# Mutating a minibinder against a Capsulimonas 8-oxo-dGTP diphosphatase

The target was an 8-oxo-dGTP diphosphatase from Capsulimonas, a type of enzyme that hydrolyses an oxidized nucleotide before it can enter DNA.

Target sequence: MNIAIAIIKHPKDDRILIAQRKADVHLANFWEFPGGKCHPGETLRQAVRRETREEVGLEIDILEEWNSITHDYPGRTVTLFPFLCRALSDDARPLGNGKVAWVTVAELPNYEFPEANAPLIRRLLRSTVLTAAAV

Starting minibinder, 65 residues: MTKEEIIKEIAKVLKKIVPEKSEERLEKVVRNLLKESGNPYMLLYVAYEILGDEEKAEEYLKKVQ

Predicted structure:
């Protein structure tokens, strides 16, 4: 199962957008990045733009495509395709989820994410720690 | 470990990575990062992962919840 994921930077700073799952779904109260599966004939870049519009109501510029991350659950494999993006505006809305939040990368450990996201969270933290130390 | 002990440990690890920065400067950087993070063991894990100390990185990863 291939999932396009948007790592969305705030238009004016280094905060990123996360969304909380609705209370009445599987993994209620878990946080996630906007994203989803491709529709038939849709590229991953098209999917990440569409899912961002649908889930949080934002337009984005895609800055980079990062290496995919594969996670094996019992009975299925999930592959995440992360895209580093910048939002064109900061008025995110919880259109397909319970809440949205702009957070710093250093705040991410305060939030619970599905296990498949762990390598992505670690990549974000590693980059932030290195940058902060070098300044 | 106390929060203060973790800050000093992270700074010591970062000193090995960026030796041109003073340990005092690195402690200030770590304190600022930890103002936002609720799990200081995650930053300790990340620091050792950057350093390439897999045994220490794994030890602290087990303490992350």
């Amino acid at each position: 199962m291939n999932i396009a994921i948007a790592i969305i930077k705030h238009p004016k700073d280094d905060r990123i957008l996360i969304a909380q799952r609705k209370a009445d779904v599987h993994l209620a109260n878990f946080w996630e990045f906007p994203g989803g599966k491709c529709h038939p004939g849709e590229t991953l870049r098209q999917a990440v733009r569409r899912e961002t519009r649908e889930e949080v109501g934002l337009e984005i510029d895609i800055l980079e495509e990062w290496n995919s991350i594969t996670h094996d659950y019992p009975g299925r494999t999930v592959t995440l395709f992360p895209f580093l993006c910048r939002a064109l505006s900061d008025d995110a809305r919880p259109l397909g989820n319970g809440k949205v939040a702009w957070v710093t990368v250093a705040e991410l450990p305060n939030y619970e994410f599905p296990e498949a996201n762990a390598p992505l969270i670690r990549r974000l933290l590693r980059s932030t720690v290195l940058t902060a130390a070098a300044v | 470990m106390t929060k203060e002990e973790i800050i000093k440990e992270i700074a010591k690890v970062l000193k090995k990575i960026v030796p041109e920065k003073s340990e005092e400067r690195l402690e200030k950087v770590v304190r600022n990062l930890l103002k936002e993070s609720g799990n200081p063991y995650m930053l300790l894990y990340v620091a050792y992962e950057i350093l390439g100390d897999e045994e220490k990185a794994e030890e602290y990863l087990k303490k992350v919840q």

The site had two parts: a patch from T104 to N110, and a C-terminal helix presenting R122 and R126 beside a nonpolar strip of L125, V129, L130, A132 and A133. Throughout, residues numbered above 100 are the target's and the rest are the binder's.

The starting binder laid M42, V46 and I50 of its helix 3 against the target helix, with Y45 and E49 meeting the arginines. L14 of helix 1 and several helix 2 residues added packing, while the loop around E36 reached the other patch.

Every structure and effect described here was computed rather than measured. Each trial mutated the best design so far, called the reference, and was compared with it.

## Trial 1: L14N/I17A/V46L

With L14N/I17A/V46L swapped in, the design ended up a far weaker predicted binder and was dropped. L14 had rested on V129, V46 had sat among L125, R126 and V129, and I17 had grazed L130. The variant could not be placed reliably on the target. A polar asparagine in a greasy contact was a plausible cause, though lost bulk at 17 or crowding at 46 may have contributed.

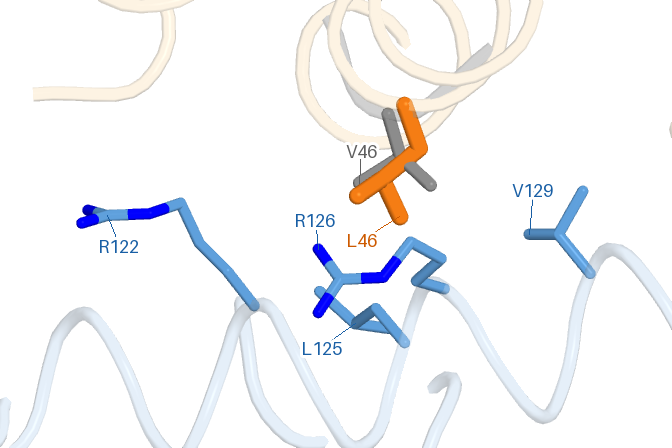
V46L laid onto the reference pose, with the old side chain gray, the new one orange, and target R122, L125, R126 and V129 blue. Only one of the repeated predictions is pictured each time, with dashes for its possible hydrogen bonds; the text follows the consensus of the predictions, so the two can differ.

## Trial 2: E36P

Relative to the reference, E36P made the modelled interaction neither noticeably stronger nor weaker, and it was not kept. The glutamate had hydrogen-bonded to T104 and N110 and touched A106, whereas proline leaned on E107. S37 gained hydrogen bonds to E107 and N110, and the N39 backbone paired with that of A106, but the G38–N110 and Y45–R122 bonds went. Gains and losses apparently cancelled.

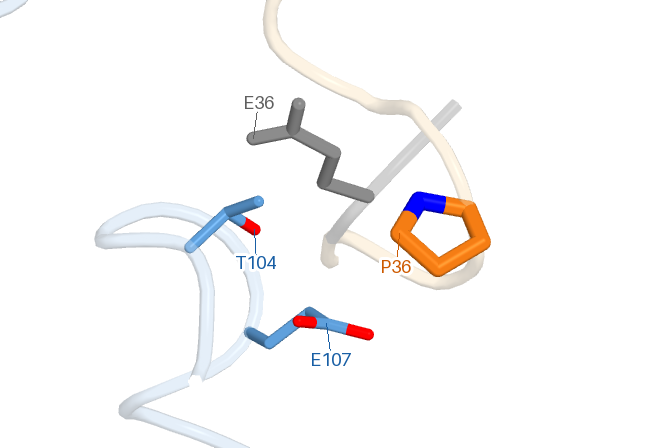
E36P near target T104 and E107, with the old binder laid onto the new pose.

## Trial 3: E36Y/N39L

E36Y/N39L sharply weakened predicted affinity, so the starting design stayed. The pair replaced the glutamate bonded to T104 and an asparagine at the edge of P109 and N110, and no dependable pose emerged. Two more hydrophobic side chains may have suited this partly polar patch poorly, but their effects could not be separated.

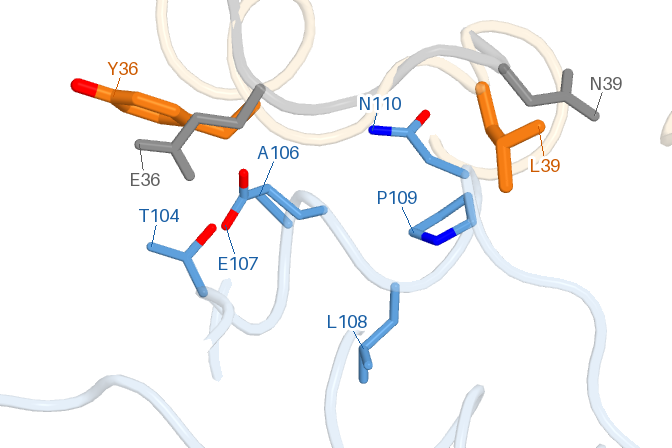
E36Y/N39L laid onto the reference pose beside target T104, A106, E107, P109 and N110.

## Trial 4: I17V

For the I17V variant, expected binding was about on par with the reference's, and isoleucine was retained. Both side chains only brushed L130, so removing one carbon presumably cost little at the interface.

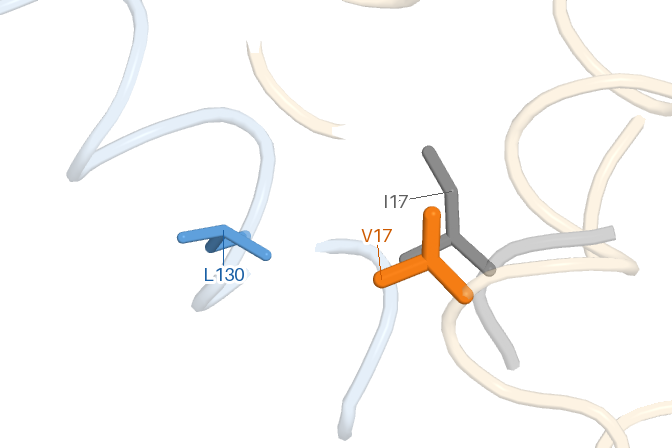
I17V beside target L130.

## Trial 5: Y45S

Y45S was predicted to strengthen binding, and the variant became the reference. Tyrosine had lain against R122 and hydrogen-bonded to it, while serine bonded to that arginine through both side chain and backbone. The loop contacts shifted too, with E36 releasing T104 and A106 and S37 engaging E107 and N110. The smaller residue may have let helix 3 settle more comfortably while still offering R122 a hydroxyl.

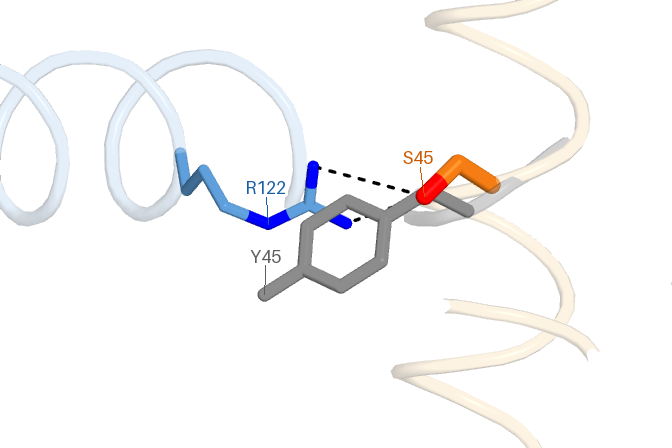
Y45S beside target R122.

## Trial 6: L33Y/S45P

The likely effect of L33Y/S45P, as computed, was much weaker binding, and the pair was discarded. Leucine had touched V129 and A132; tyrosine reached A106, L125, T128 and V129 and hydrogen-bonded to T128. Proline, however, lost both bonds to R122, and the L14–V129 and S37–E107 contacts disappeared. Proline may have distorted helix 3, or the large ring may have displaced neighbouring contacts.

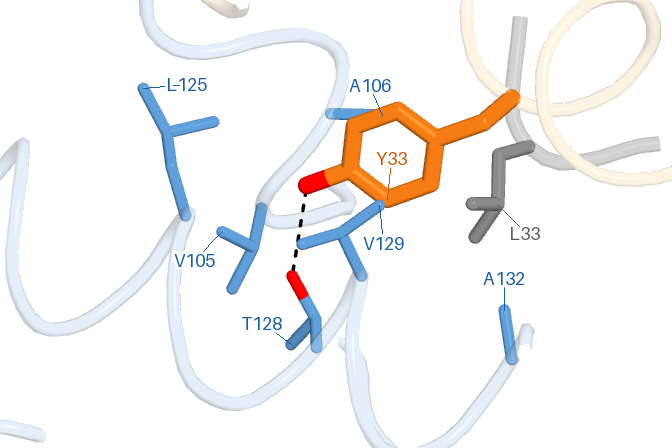
L33Y among target A106, L125, T128, V129 and A132.

## Trial 7: L14P/V46K

Swapping in L14P/V46K left a far weaker predicted binder, and neither mutation was kept. L14 had covered V129 and V46 had met L125 and R126, but the variant had no trustworthy placement. Either change could explain this, since proline disrupts helices and lysine would bring positive charge into a packed spot beside an arginine.

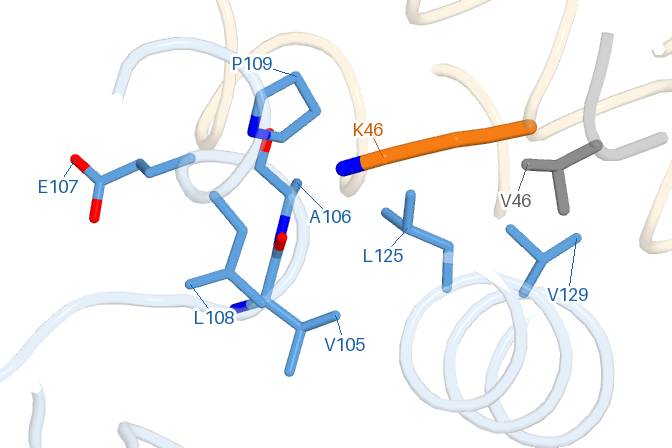
V46K laid onto the reference pose, with target residues including P109, L125 and V129.

## Trial 8: K21L

Compared with the reference, K21L made the modelled interaction weaker, so lysine stayed. It had hydrogen-bonded to the backbone of A134 and V135 at the very end of the target chain. Leucine, whose side chain cannot donate such bonds, merely skimmed A133. The L26–A133 and S37–E107 contacts also went, and renewed contacts from E36 and G38 apparently did not compensate.

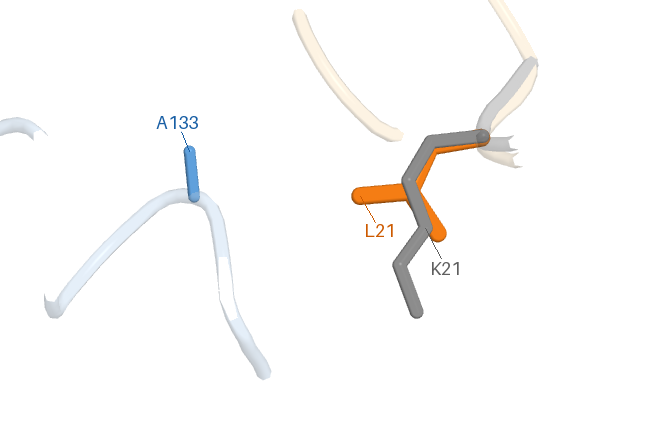
K21L near target A133, with the old binder laid onto the new pose.

## Trial 9: R25Y/V46A

R25Y/V46A lowered predicted affinity and was set aside. Tyrosine gave up the arginine's hydrogen bond to the V135 backbone for glancing contacts, and alanine lost the valine's packing against L125 and R126. A polar anchor and a nonpolar contact thus went together, and either could have mattered.

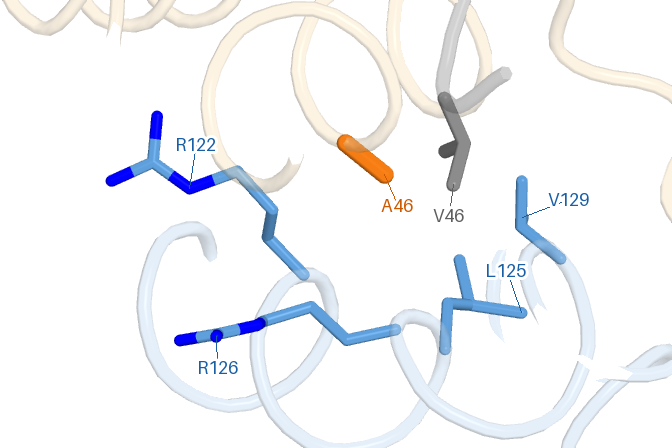
V46A facing target R122, L125, R126 and V129.

## Trial 10: E36P/N39V/L61Q

For E36P/N39V/L61Q, binding was expected to be stronger than the reference's, and all three mutations were carried forward. E36 had by now no stable partner, whereas proline rested on E107. V39 kept the contact with P109 and added a backbone hydrogen bond to A106. On helix 4, glutamine hydrogen-bonded to R122, which leucine had scarcely reached.

No single mutation could take the credit. E36P alone had been neutral on the starting design, where it also produced the A106 bond, so that bond did not require valine.

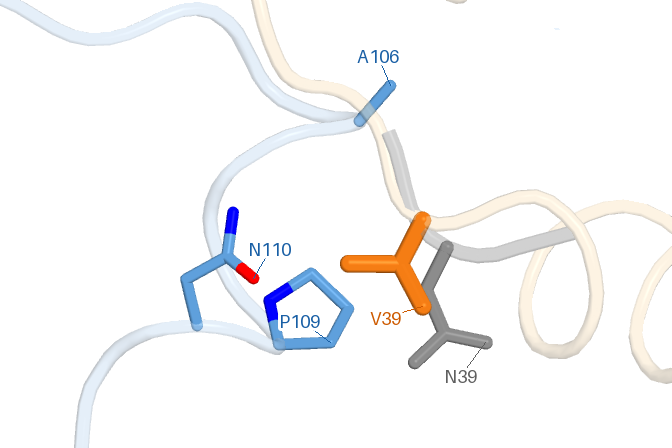
N39V beside target A106, P109 and N110.

## Trial 11: K35L/S45Q

K35L/S45Q was predicted to weaken binding greatly, and the reference stood. K35 had only grazed T104, while S45 had bonded directly to R122. The longer glutamine may not have fitted where serine did, but the variant's pose was too uncertain to tell, and a cost from K35L remained possible.

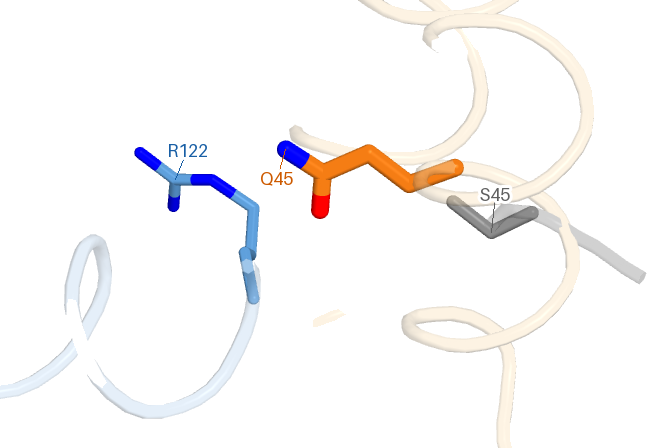
S45Q beside target R122.

## Trial 12: R25S/E49R/I50L

The computed effect of R25S/E49R/I50L was much weaker binding, and the set was rejected. Leucine preserved the contacts of I50 with R126, V129 and L130, but serine lost the bond to V135. E49 had formed salt bridges with R122 and R126; arginine held neither, and S45 also lost a bond to R122. Charge repulsion was the most natural explanation, although E49R was not tested alone.

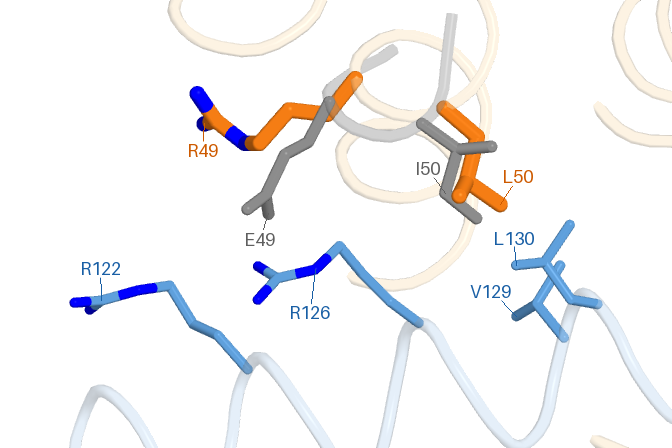
I50L and E49R opposite target R122, R126, V129 and L130.

## Trial 13: L14K

With L14K swapped in, predicted binding ended up far weaker, so leucine remained. Its contact with V129 gave way to a complex with no reliable pose. This trial isolated position 14, and it agreed with the variants carrying asparagine or proline there. The position probably needed a helix-compatible hydrophobic residue, whether to cover V129 or to support the binder's own core.

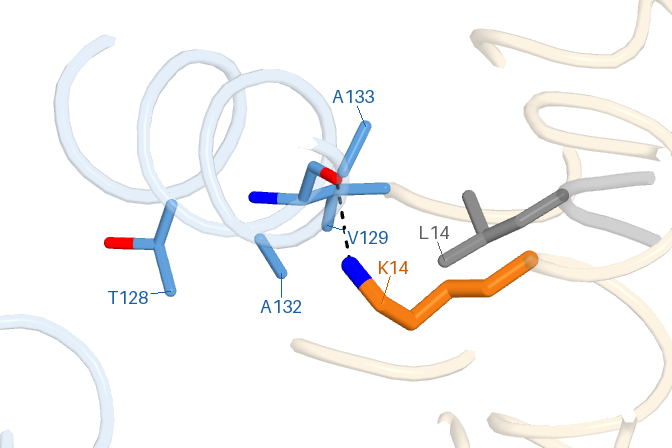
L14K near target T128, V129, A132 and A133.

## Trial 14: L33I/Q61E

Relative to the reference, L33I/Q61E made the predicted interaction stronger, and both mutations were adopted. Isoleucine retained V129 and A132 and added T128. Glutamate turned the hydrogen bond with R122 into a salt bridge, joining E49 at the arginine pair. Closer packing, better charge matching or both may have outweighed the loss of K21's packing against A134.

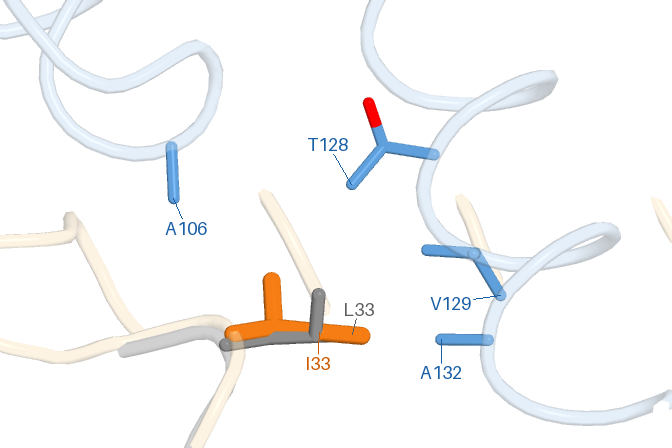
L33I among target A106, T128, V129 and A132.

## Trial 15: K21L/G38E

K21L/G38E severely reduced predicted affinity and was not taken up. No convincing pose was found. K21L removed the amine that held A134 and V135, and had been unfavorable alone in an earlier background. G38 lay close to A106 and E107, so glutamate there may have added repulsion from E107 or strained the loop.

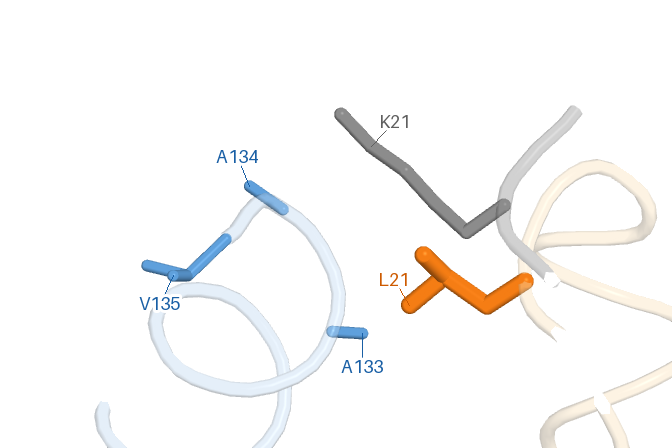
K21L beside target A133, A134 and V135.

## Trial 16: V29F/G38L

For V29F/G38L, expected binding was far below the reference's, and the pair was dropped. V29 had sat against A132 and G38 had lightly touched A106 and E107, but the variant could not be positioned with confidence. Phenylalanine may have been too bulky. Both replacements of G38 fared badly, consistent with a loop that needs glycine, though each came with another mutation.

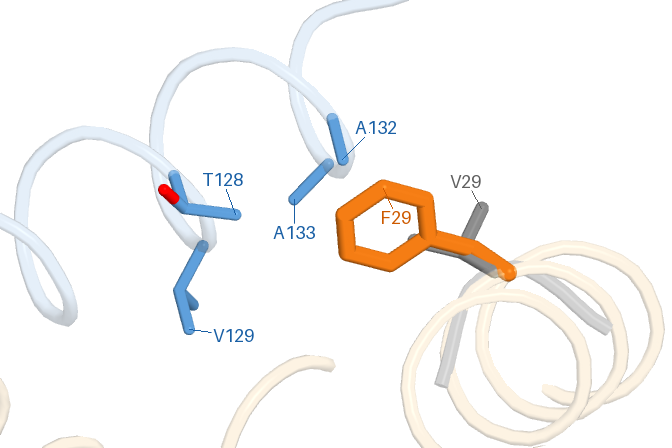
V29F laid onto the reference pose near target T128, V129, A132 and A133.

## The resulting design

The best design came from trial 14 and carried L33I/E36P/N39V/Y45S/L61E. It was predicted to bind far better than the starting design, with a confidently modelled interface.

Final sequence: MTKEEIIKEIAKVLKKIVPEKSEERLEKVVRNILKPSGVPYMLLSVAYEILGDEEKAEEYEKKVQ

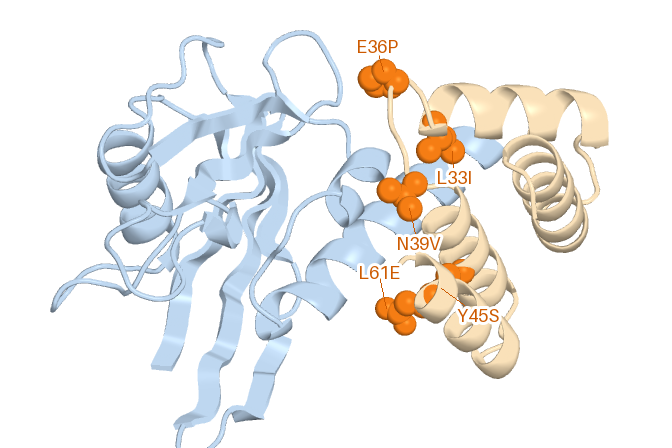
The whole final complex, with the target pale blue, the binder pale orange and the side chains that differ from the start as orange spheres.

## What this target wants from a binder

The predictions favored medium-sized aliphatic side chains along the target's nonpolar strip. Binder L14, V29, I33, M42, L43, V46 and I50 supplied them, with the clearest evidence for leucine at 14. Opposite target R122 and R126, the favored arrangement was glutamate at 49 and 61 with a small hydrogen-bonding serine at 45.

At the edges, the preferred designs kept the long, basic donors K21 and R25 for the target's terminal backbone. They met the A106–N110 patch with a P36–S37–G38–V39 loop that combined backbone hydrogen bonds with modest packing.

The predictions argued against lysine at 14 and leucine at 21. On the less direct evidence of combined mutations, they also disfavored positive charge facing the arginines, proline within helices 1 and 3, replacing V46 or G38, and aromatic bulk at 29 or 33.